# Side-chain replacements in a nanobody against RutF

The target is FMN reductase (NADH) RutF: MDISVNHAPHIIPVIDRQAFRDGMSRVGAAVHIITTAGVAGRAGFTATAVTSVSDDPPTVLVCLNRTGRTASVLTENQVFCVNTLAAAHQPLADVFAGRGGLAGEERFGHGEWDSLATGAPALVGALVAFDCRVVDFRPVATHQILIGQVEAVRLGPSQPALLYAERAYRQL

The starting nanobody, numbered sequentially rather than by an antibody scheme: QLQLVESGGGLVQAGGSLRLSCTASGSSDLMGWFRQGPGKEREFVAVIPVYGGKTYYVDSVKGRFTISRDNAKNTLYLQMNSLKSEDTAVYYCAASYDDLGEPYYWGKGTRVTVSS

Backbone model:
């Protein structure tokens, strides 16, 4: 029953951030490397916040933190590739997560990369590469949601997928 | 907001050892050490996932530096052995709520000077 009071203070309690992260750690997810190339140069990062939006037209979304170099590079380039990883790619996932100390172009010295339609780097041997053009770009809280229309898809060899769950890499 | 306080820096002769500490005001998912030498950009040194997993080191410190954590104290350590003059830098504690990396929160730094 809604009894509207326009000027009443409305304080919505915020759930504890650590409790939220603990909950999210139970949600198993595929591991991807999101890449971009263009006028702002090449960049890439390891991510799990990727999902299908529609098949008509083929559309995916990616969430990324609004702060940092990768967000600005991708925003300028307006294209990205979602490279879904096999379990054997775990070392590459670590590189693109920044755990090996490499940044920017240096990361691409690991793995073999070509391109499909947009020029964004596509990982040779990924389970799948979704090559995308940004069609919407929405800030939400600390992150941005990138909506990408898929311009090309490449399937790689069938092999165990790389997953992330309980704060650890897993495979399926 | 997460607060990080480093300690343990100082002057040490080449070949010597130091142990750096960083106390965090709360928990995070990834912690690490970066450093900035004179006239250089901040560079990665080592990282440790808070809830377990592989540690990572820049090649120039492998075998000499060891990153570790005391979970009960929310304290990060860097044991630095066989120090070289090129290790001279301000060392920054870093933490992230994203165990896959960026963005990092930073401490104020602690200075390490390695003399010959």
């Amino acid at each position: 029953m809604d009894i509207s009071v326009n000027h009443a203070p409305h304080i919505i309690p915020v759930i504890d951030r650590q409790a939220f992260r603990d909950g999210m750690s139970r949600v198993g997810a595929a591991v991807h490397i999101i890449t971009t190339a263009g006028v702002a140069g090449r960049a890439g990062f390891t991510a799990t916040a990727v999902t299908s939006v529609s098949d008509d037209p083929p559309t995916v979304l990616v969430c990324l933190n609004r702060t940092g170099r990768t967000a600005s590079v991708l925003t300028e380039n307006q294209v990205f590739c979602v490279n879904t990883l096999a379990a054997a790619h775990q070392p590459l996932a670590d590189v693109f997560a920044g755990r090996g100390g490499l940044a920017g172009e240096e990361r691409f010295g690991h793995g073999e990369w070509d391109s499909l339609a947009t020029g964004a780097p596509a990982l040779v041997g990924a389970l799948v590469a979704f090559d995308c053009r940004v069609v919407d770009f929405r800030p939400v809280a600390t992150h941005q949601i990138l909506i990408g229309q898929v311009e090309a898809v490449r399937l790689g060899p069938s092999q165990p997928a790389l997953l992330y769950a309980e704060r650890a890499y897993r495979q399926l | 907001q997460l607060q990080l306080v480093e300690s343990g820096g100082g002057l040490v002769q080449a070949g010597g050892s130091l142990r750096l500490s960083c106390t965090a005001s709360g928990s995070s998912d990834l912690m690490g050490w970066f450093r900035q030498g004179p006239g250089k950009e901040r560079e990665f040194v080592a990282v440790i996932p808070v809830y377990g997993g592989k540690t990572y080191y820049v090649d120039s410190v492998k075998g000499r530096f060891t990153i570790s954590r005391d979970n009960a104290k929310n304290t990060l350590y860097l044991q630095m052995n066989s120090l070289k003059s090129e290790d001279t830098a301000v060392y920054y504690c870093a933490a992230s709520y994203d165990d896959l990396g960026e963005p990092y929160y930073w401490g104020k730094g602690t200075r390490v000077t390695v003399s010959s």

All structures and effects here come from comparing computer-predicted complexes, not from measurement.

## Step 1: Y56R and Y97F

Problem: The starting nanobody, our first template, has no reliable placement on RutF, so the contacts of its Tyr56, just after CDR2, and Tyr97, in CDR3, are unknown. What do Y56R and Y97F do together?

Solution: They are predicted to weaken binding. The placement remains uncertain, so contacts cannot explain why. The template stays.

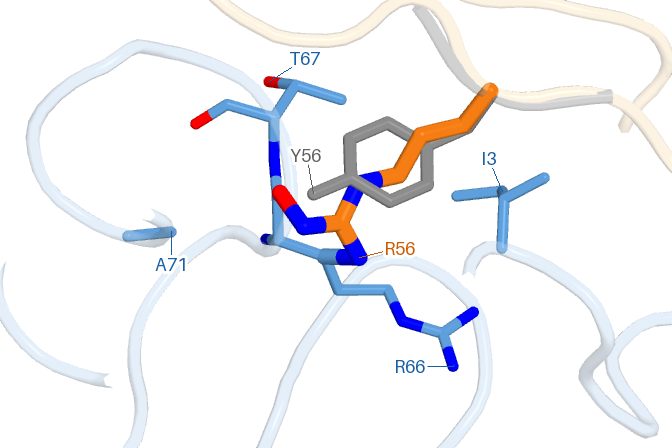
Y56R near target Arg66 and Thr67, with the old binder laid onto the new pose (old side chain gray, new orange, target blue). Each close-up shows one of several predicted models, with close polar atoms joined by dashes; the text follows the consensus of the predictions, so the two can differ.

## Step 2: P49L

Problem: Binder Pro49, early in CDR2, likewise has no assignable contacts. How does P49L fare?

Solution: Predicted binding is greatly improved, and this variant becomes the template. The nanobody now adopts a defined position, with Leu49 against target Arg99. Leucine may cover the arginine's hydrocarbon stem, and removing proline may also free the backbone.

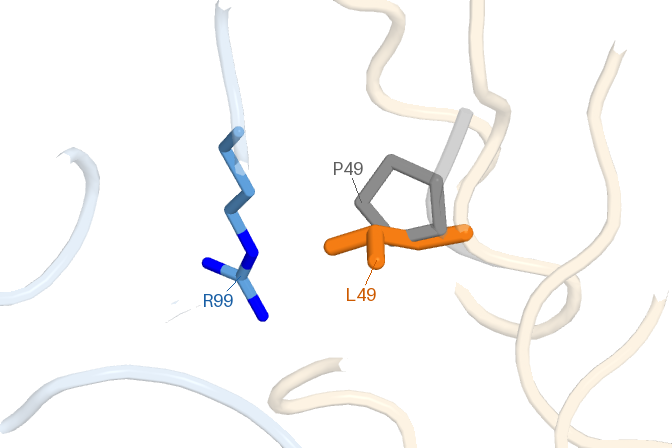
P49L beside target Arg99.

## Step 3: D99E

Problem: Binder Asp99, in CDR3, rests against and hydrogen-bonds to target Tyr164, while its backbone bonds to target Arg99. What follows from lengthening it with D99E?

Solution: The replacement is predicted to strengthen binding and is carried forward. Glu99 keeps those contacts and also reaches target Arg167, probably because the extra methylene brings its negative charge nearer that arginine. Elsewhere, binder Ser27 gains a backbone hydrogen bond to target Arg21, and binder Tyr104 meets target Thr142 and His143.

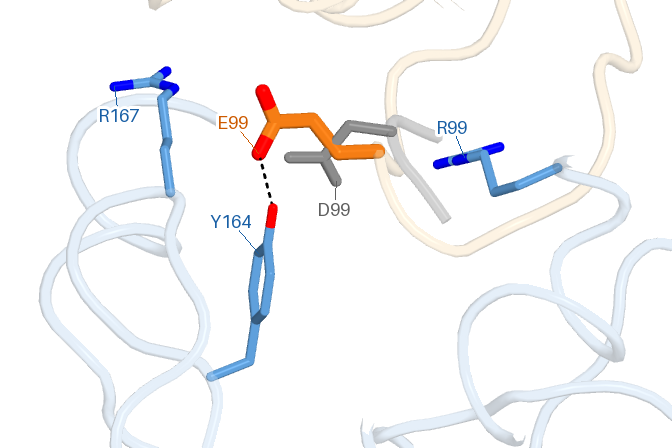
D99E with target Arg99, Tyr164 and Arg167.

## Step 4: L49I and Y56F

Problem: Binder Leu49 now only grazes target Arg99, while binder Tyr56 lies against it. What is the effect of L49I with Y56F?

Solution: The pair is predicted to destabilize the complex severely and is dropped. No reliable placement survives. Branching nearer the backbone at position 49 or losing the hydroxyl at 56 could be responsible.

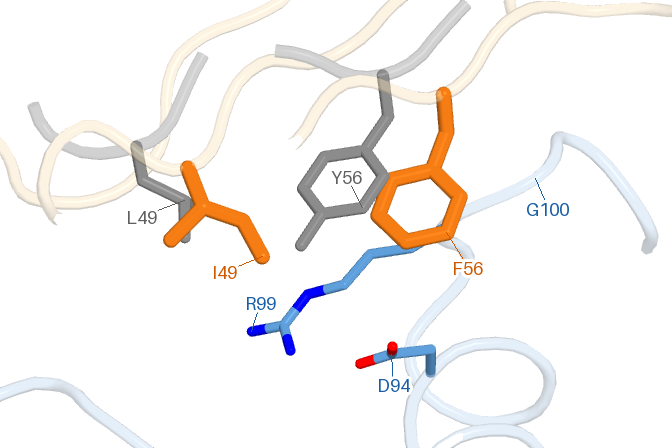
L49I and Y56F near target Asp94, Arg99 and Gly100.

## Step 5: L100F

Problem: Binder Leu100, in CDR3, nestles against target Thr46, Tyr164 and Tyr169. How does the aromatic replacement L100F compare?

Solution: Predicted binding is sharply reduced, so the template is unchanged. The variant cannot be placed with confidence. Perhaps the loop, as it stands, cannot seat a rigid ring on this patch.

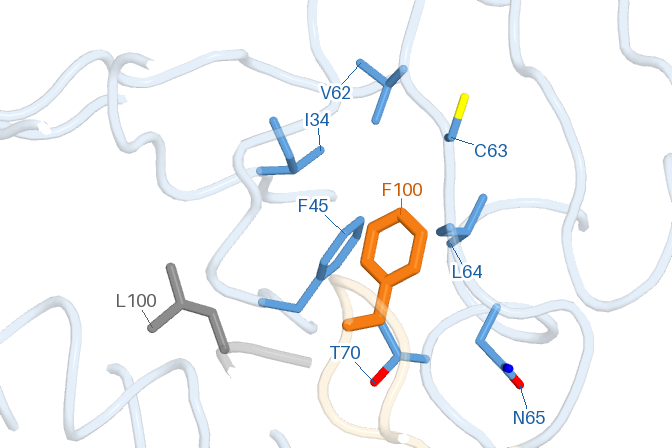
L100F laid onto the earlier design's pose, near target Phe45, Leu64 and Asn65.

## Step 6: L100W

Problem: What happens when L100W puts tryptophan in place of the same leucine, beside target Thr46, Tyr164 and Tyr169?

Solution: It is predicted to be strongly deleterious and is not kept. The binding geometry is again uncertain, although the bulky indole plausibly fits poorly.

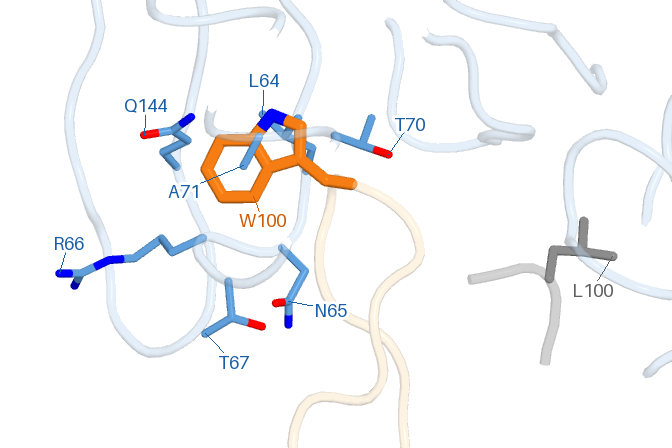
L100W laid onto the earlier design's pose, near target Leu64, Asn65 and Thr70.

## Step 7: S28P and Y51N

Problem: Binder Ser28, in CDR1, brushes target Arg21. Binder Tyr51, in CDR2, hydrogen-bonds to target Gln18 and leans on Arg167. What do S28P and Y51N do?

Solution: Together they are predicted to weaken binding greatly, and neither is retained. Pro28 makes no lasting contact, and Asn51 touches target Arg167 but loses the Gln18 bond. Binder Ser27 also loses its hydrogen bonds to target Gln18 and Arg21. Proline may distort CDR1, or asparagine may be too short; the effects cannot be separated.

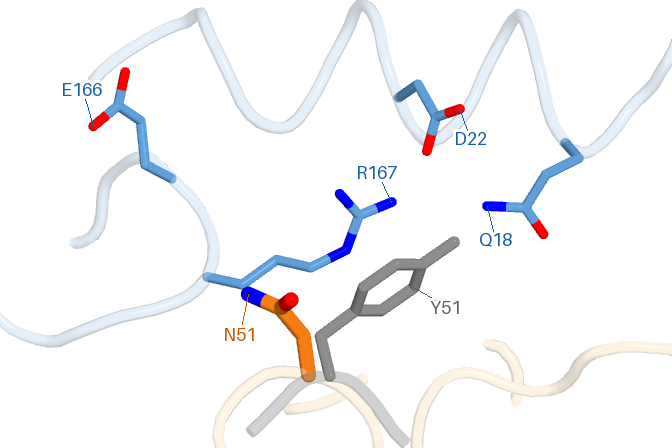
Y51N with target Gln18, Asp22 and Arg167.

## Step 8: Y97S

Problem: Binder Tyr97 lies against target Arg21. What does removing its ring with Y97S do?

Solution: Predicted binding is essentially unchanged, and the template keeps tyrosine. Ser97 still touches Arg21 and hydrogen-bonds to target Arg17, while binder Glu102 gains a bond to target Thr70. These polar contacts may offset the missing ring.

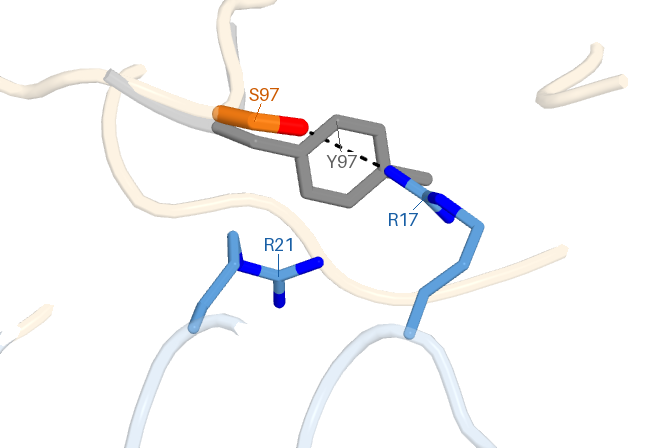
Y97S beside target Arg17 and Arg21.

## Step 9: E99Q

Problem: Binder Glu99 contacts target Arg99, Tyr164 and Arg167. How does E99Q, similar in shape but uncharged, perform?

Solution: It is predicted to destabilize the complex markedly, so glutamate stays. With no dependable structure there are no contacts to compare, but the result suggests that negative charge matters between these arginines.

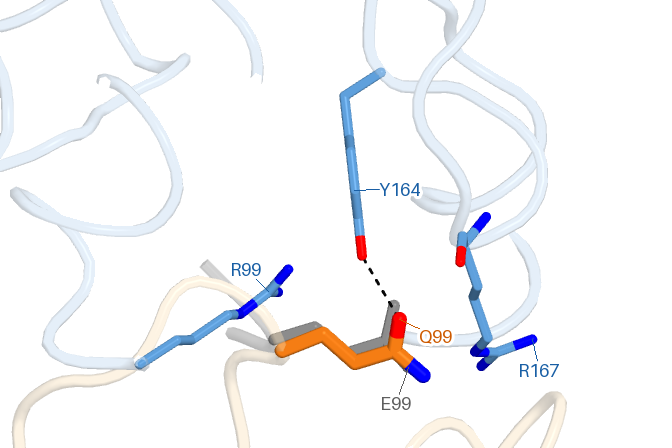
E99Q with target Arg99, Tyr164 and Arg167.

## Step 10: D29Y

Problem: Binder Asp29, in CDR1, forms salt bridges with target Arg21, on a helix, and Arg167, on a loop. What is the effect of D29Y?

Solution: Predicted binding is much reduced, and the template stands. Tyr29 touches Arg21 but cannot form salt bridges, the likely cause. Binder Ser27 also loses its bond to target Gln18, and a new one from binder Tyr56 to target Asp94 does not appear to compensate.

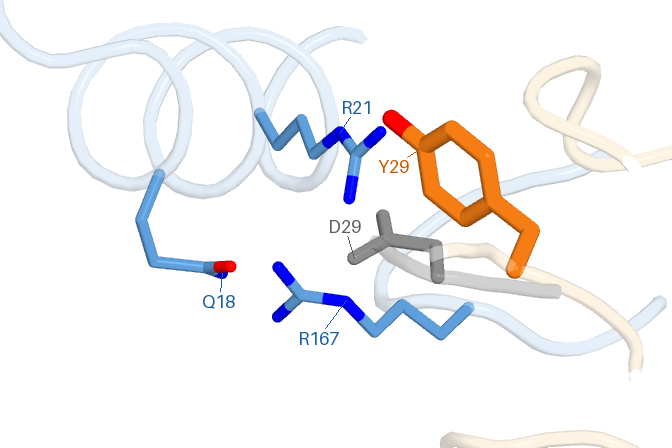
D29Y among target Gln18, Arg21 and Arg167.

## Step 11: E99M

Problem: Binder Glu99 hydrogen-bonds to target Tyr164 and touches Arg167. How does the flexible, nonpolar replacement E99M fare?

Solution: It is predicted to be highly deleterious and is set aside. Met99 keeps the backbone bond to target Arg99 and lies against target Tyr164 and Tyr169, but loses the Tyr164 hydrogen bond and the Arg167 contact. Nonpolar contact seems a poor substitute for the carboxylate.

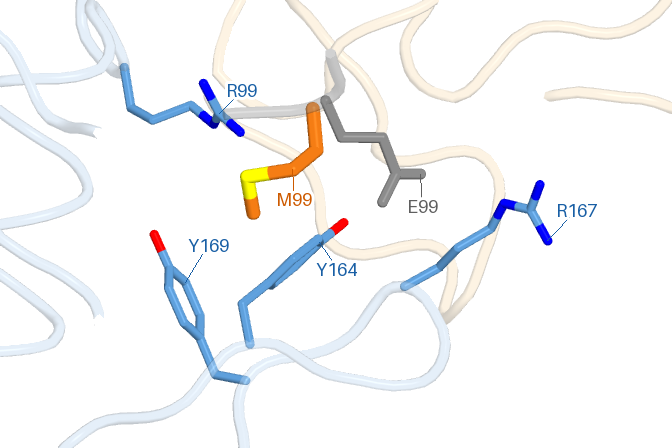
E99M with target Arg99, Tyr164, Arg167 and Tyr169.

## Step 12: L49A and L100I

Problem: Binder Leu49 skims target Arg99, and binder Leu100 meets target Thr46, Tyr164 and Tyr169. What comes of L49A with L100I?

Solution: The combination is predicted to weaken binding substantially, so both leucines stay. The nanobody's position becomes uncertain. Alanine may be too small or isoleucine awkwardly branched, but neither is tested alone.

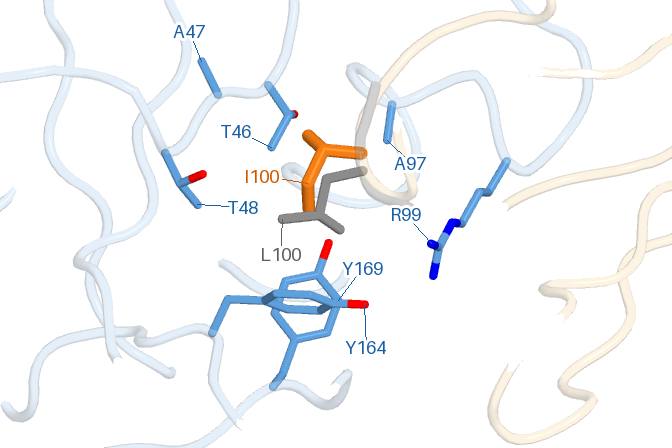
L100I near target Thr46, Thr48, Tyr164 and Tyr169.

## Step 13: S28T and L100F

Problem: Binder Ser28 lightly contacts target Arg21, while binder Leu100 sits on target Thr46, Tyr164 and Tyr169. What if S28T accompanies L100F?

Solution: Predicted binding is greatly reduced, leaving the template as it is. As with L100F alone, no trustworthy placement emerges. The CDR1 replacement offers no rescue, and its own effect is unknown.

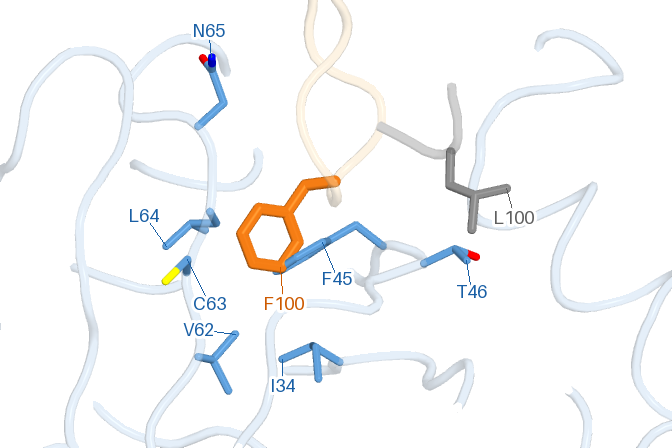
L100F, with the variant laid onto the earlier design's pose, near target Phe45, Thr46 and Cys63.

## Step 14: L100F and P103A

Problem: Binder Pro103 has no persistent target contact but shares CDR3 with Leu100, which touches target Thr46, Tyr164 and Tyr169. What if P103A accompanies L100F?

Solution: The pair is predicted to stabilize the complex, and both replacements enter the template. Phe100 keeps leucine's partners and adds target Thr48 and Ala97, while Ala103 meets target Asn65. Salt bridges from binder Asp29 to target Arg167 and from binder Glu102 to target Arg107 are lost. Since L100F alone is predicted to be deleterious, removing proline probably lets the loop adjust to seat the ring. P103A is not tested alone.

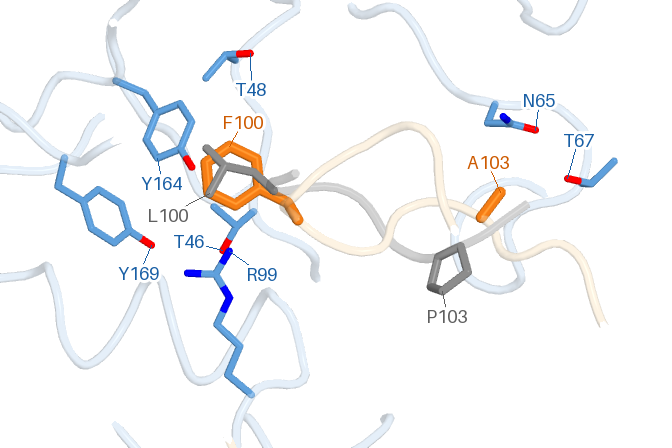
L100F and P103A with target Thr46, Thr48, Asn65, Tyr164 and Tyr169.

## Step 15: D29Y

Problem: Binder Asp29 now forms a salt bridge only with target Arg21. How does D29Y fare in this template?

Solution: It is predicted to weaken binding, so aspartate remains. Tyr29 rests on Arg21 without pairing charges, and binder Glu99 loses touch with target Arg167. These losses apparently outweigh new hydrogen bonds from binder Glu102 to the target backbone at Arg69 and Thr70.

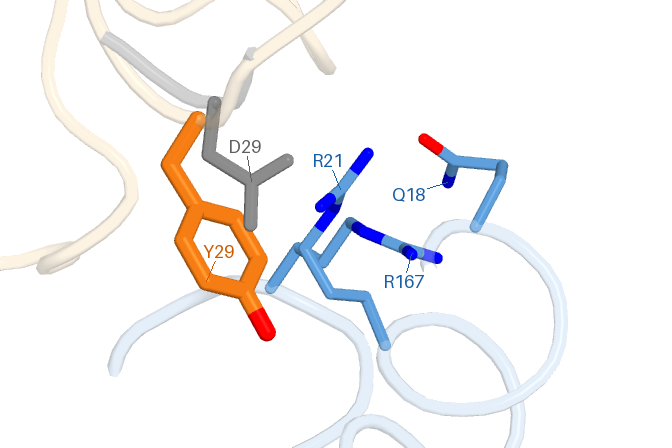
D29Y near target Gln18, Arg21 and Arg167.

## Step 16: E102L

Problem: Binder Glu102, in CDR3, lies along target Leu64 and Asn65 and hydrogen-bonds to the latter's backbone. What does E102L do?

Solution: Predicted binding is sharply reduced, and the replacement is dropped. Leu102 touches target Phe45 instead, and binder Asp29 regains its salt bridge with target Arg167. Leucine's side chain cannot hydrogen-bond to the target backbone, which probably costs the loop an anchor.

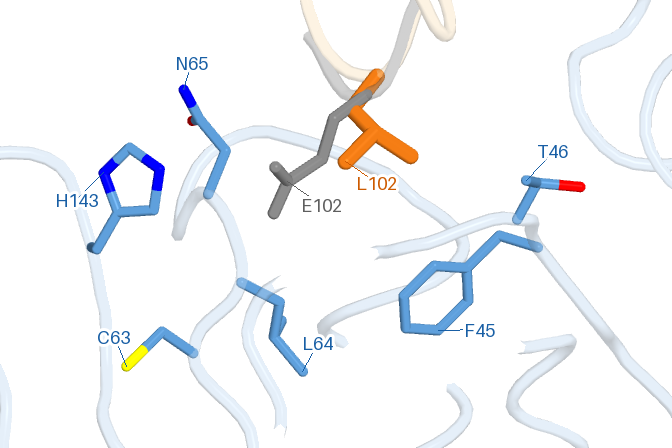
E102L with target Phe45, Leu64 and Asn65.

## What RutF wants from a binder

The best design carries P49L, D99E, L100F and P103A, and its predicted binding is greatly improved over the start.

Its sequence is: QLQLVESGGGLVQAGGSLRLSCTASGSSDLMGWFRQGPGKEREFVAVILVYGGKTYYVDSVKGRFTISRDNAKNTLYLQMNSLKSEDTAVYYCAASYDEFGEAYYWGKGTRVTVSS

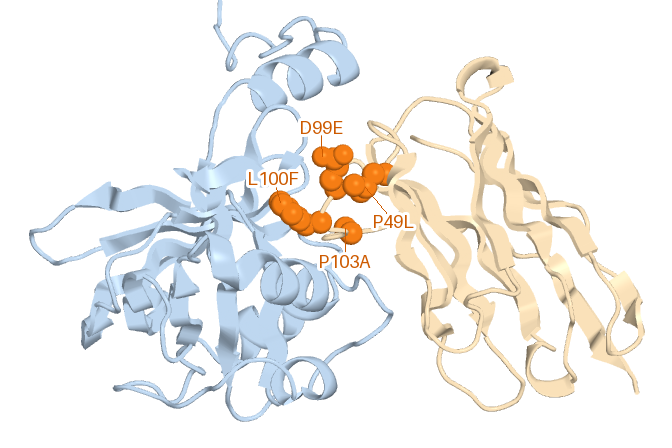
The final complex, with the target pale blue, the binder pale orange and side chains that differ from the start as orange spheres.

The predictions favor acidic binder residues at key sites: Asp29 paired with target Arg21, Glu99 reaching target Tyr164 and Arg167, and Glu102 bonded to the backbone of target Asn65. They also favor leucine over proline at binder position 49, and Phe100 on the target's Thr46, Thr48, Tyr164 and Tyr169 strand surface, provided Ala103 accompanies it.

Around this core, binder Ser27 and Tyr51 hydrogen-bond to target Gln18, and binder Tyr56 covers target Asp94 and Arg99, though no step isolates their contributions. Binder position 97 accepts tyrosine or serine.

The predictions disfavor removing the charge at binder positions 29, 99 or 102, or placing an aromatic ring at 100 while Pro103 remains.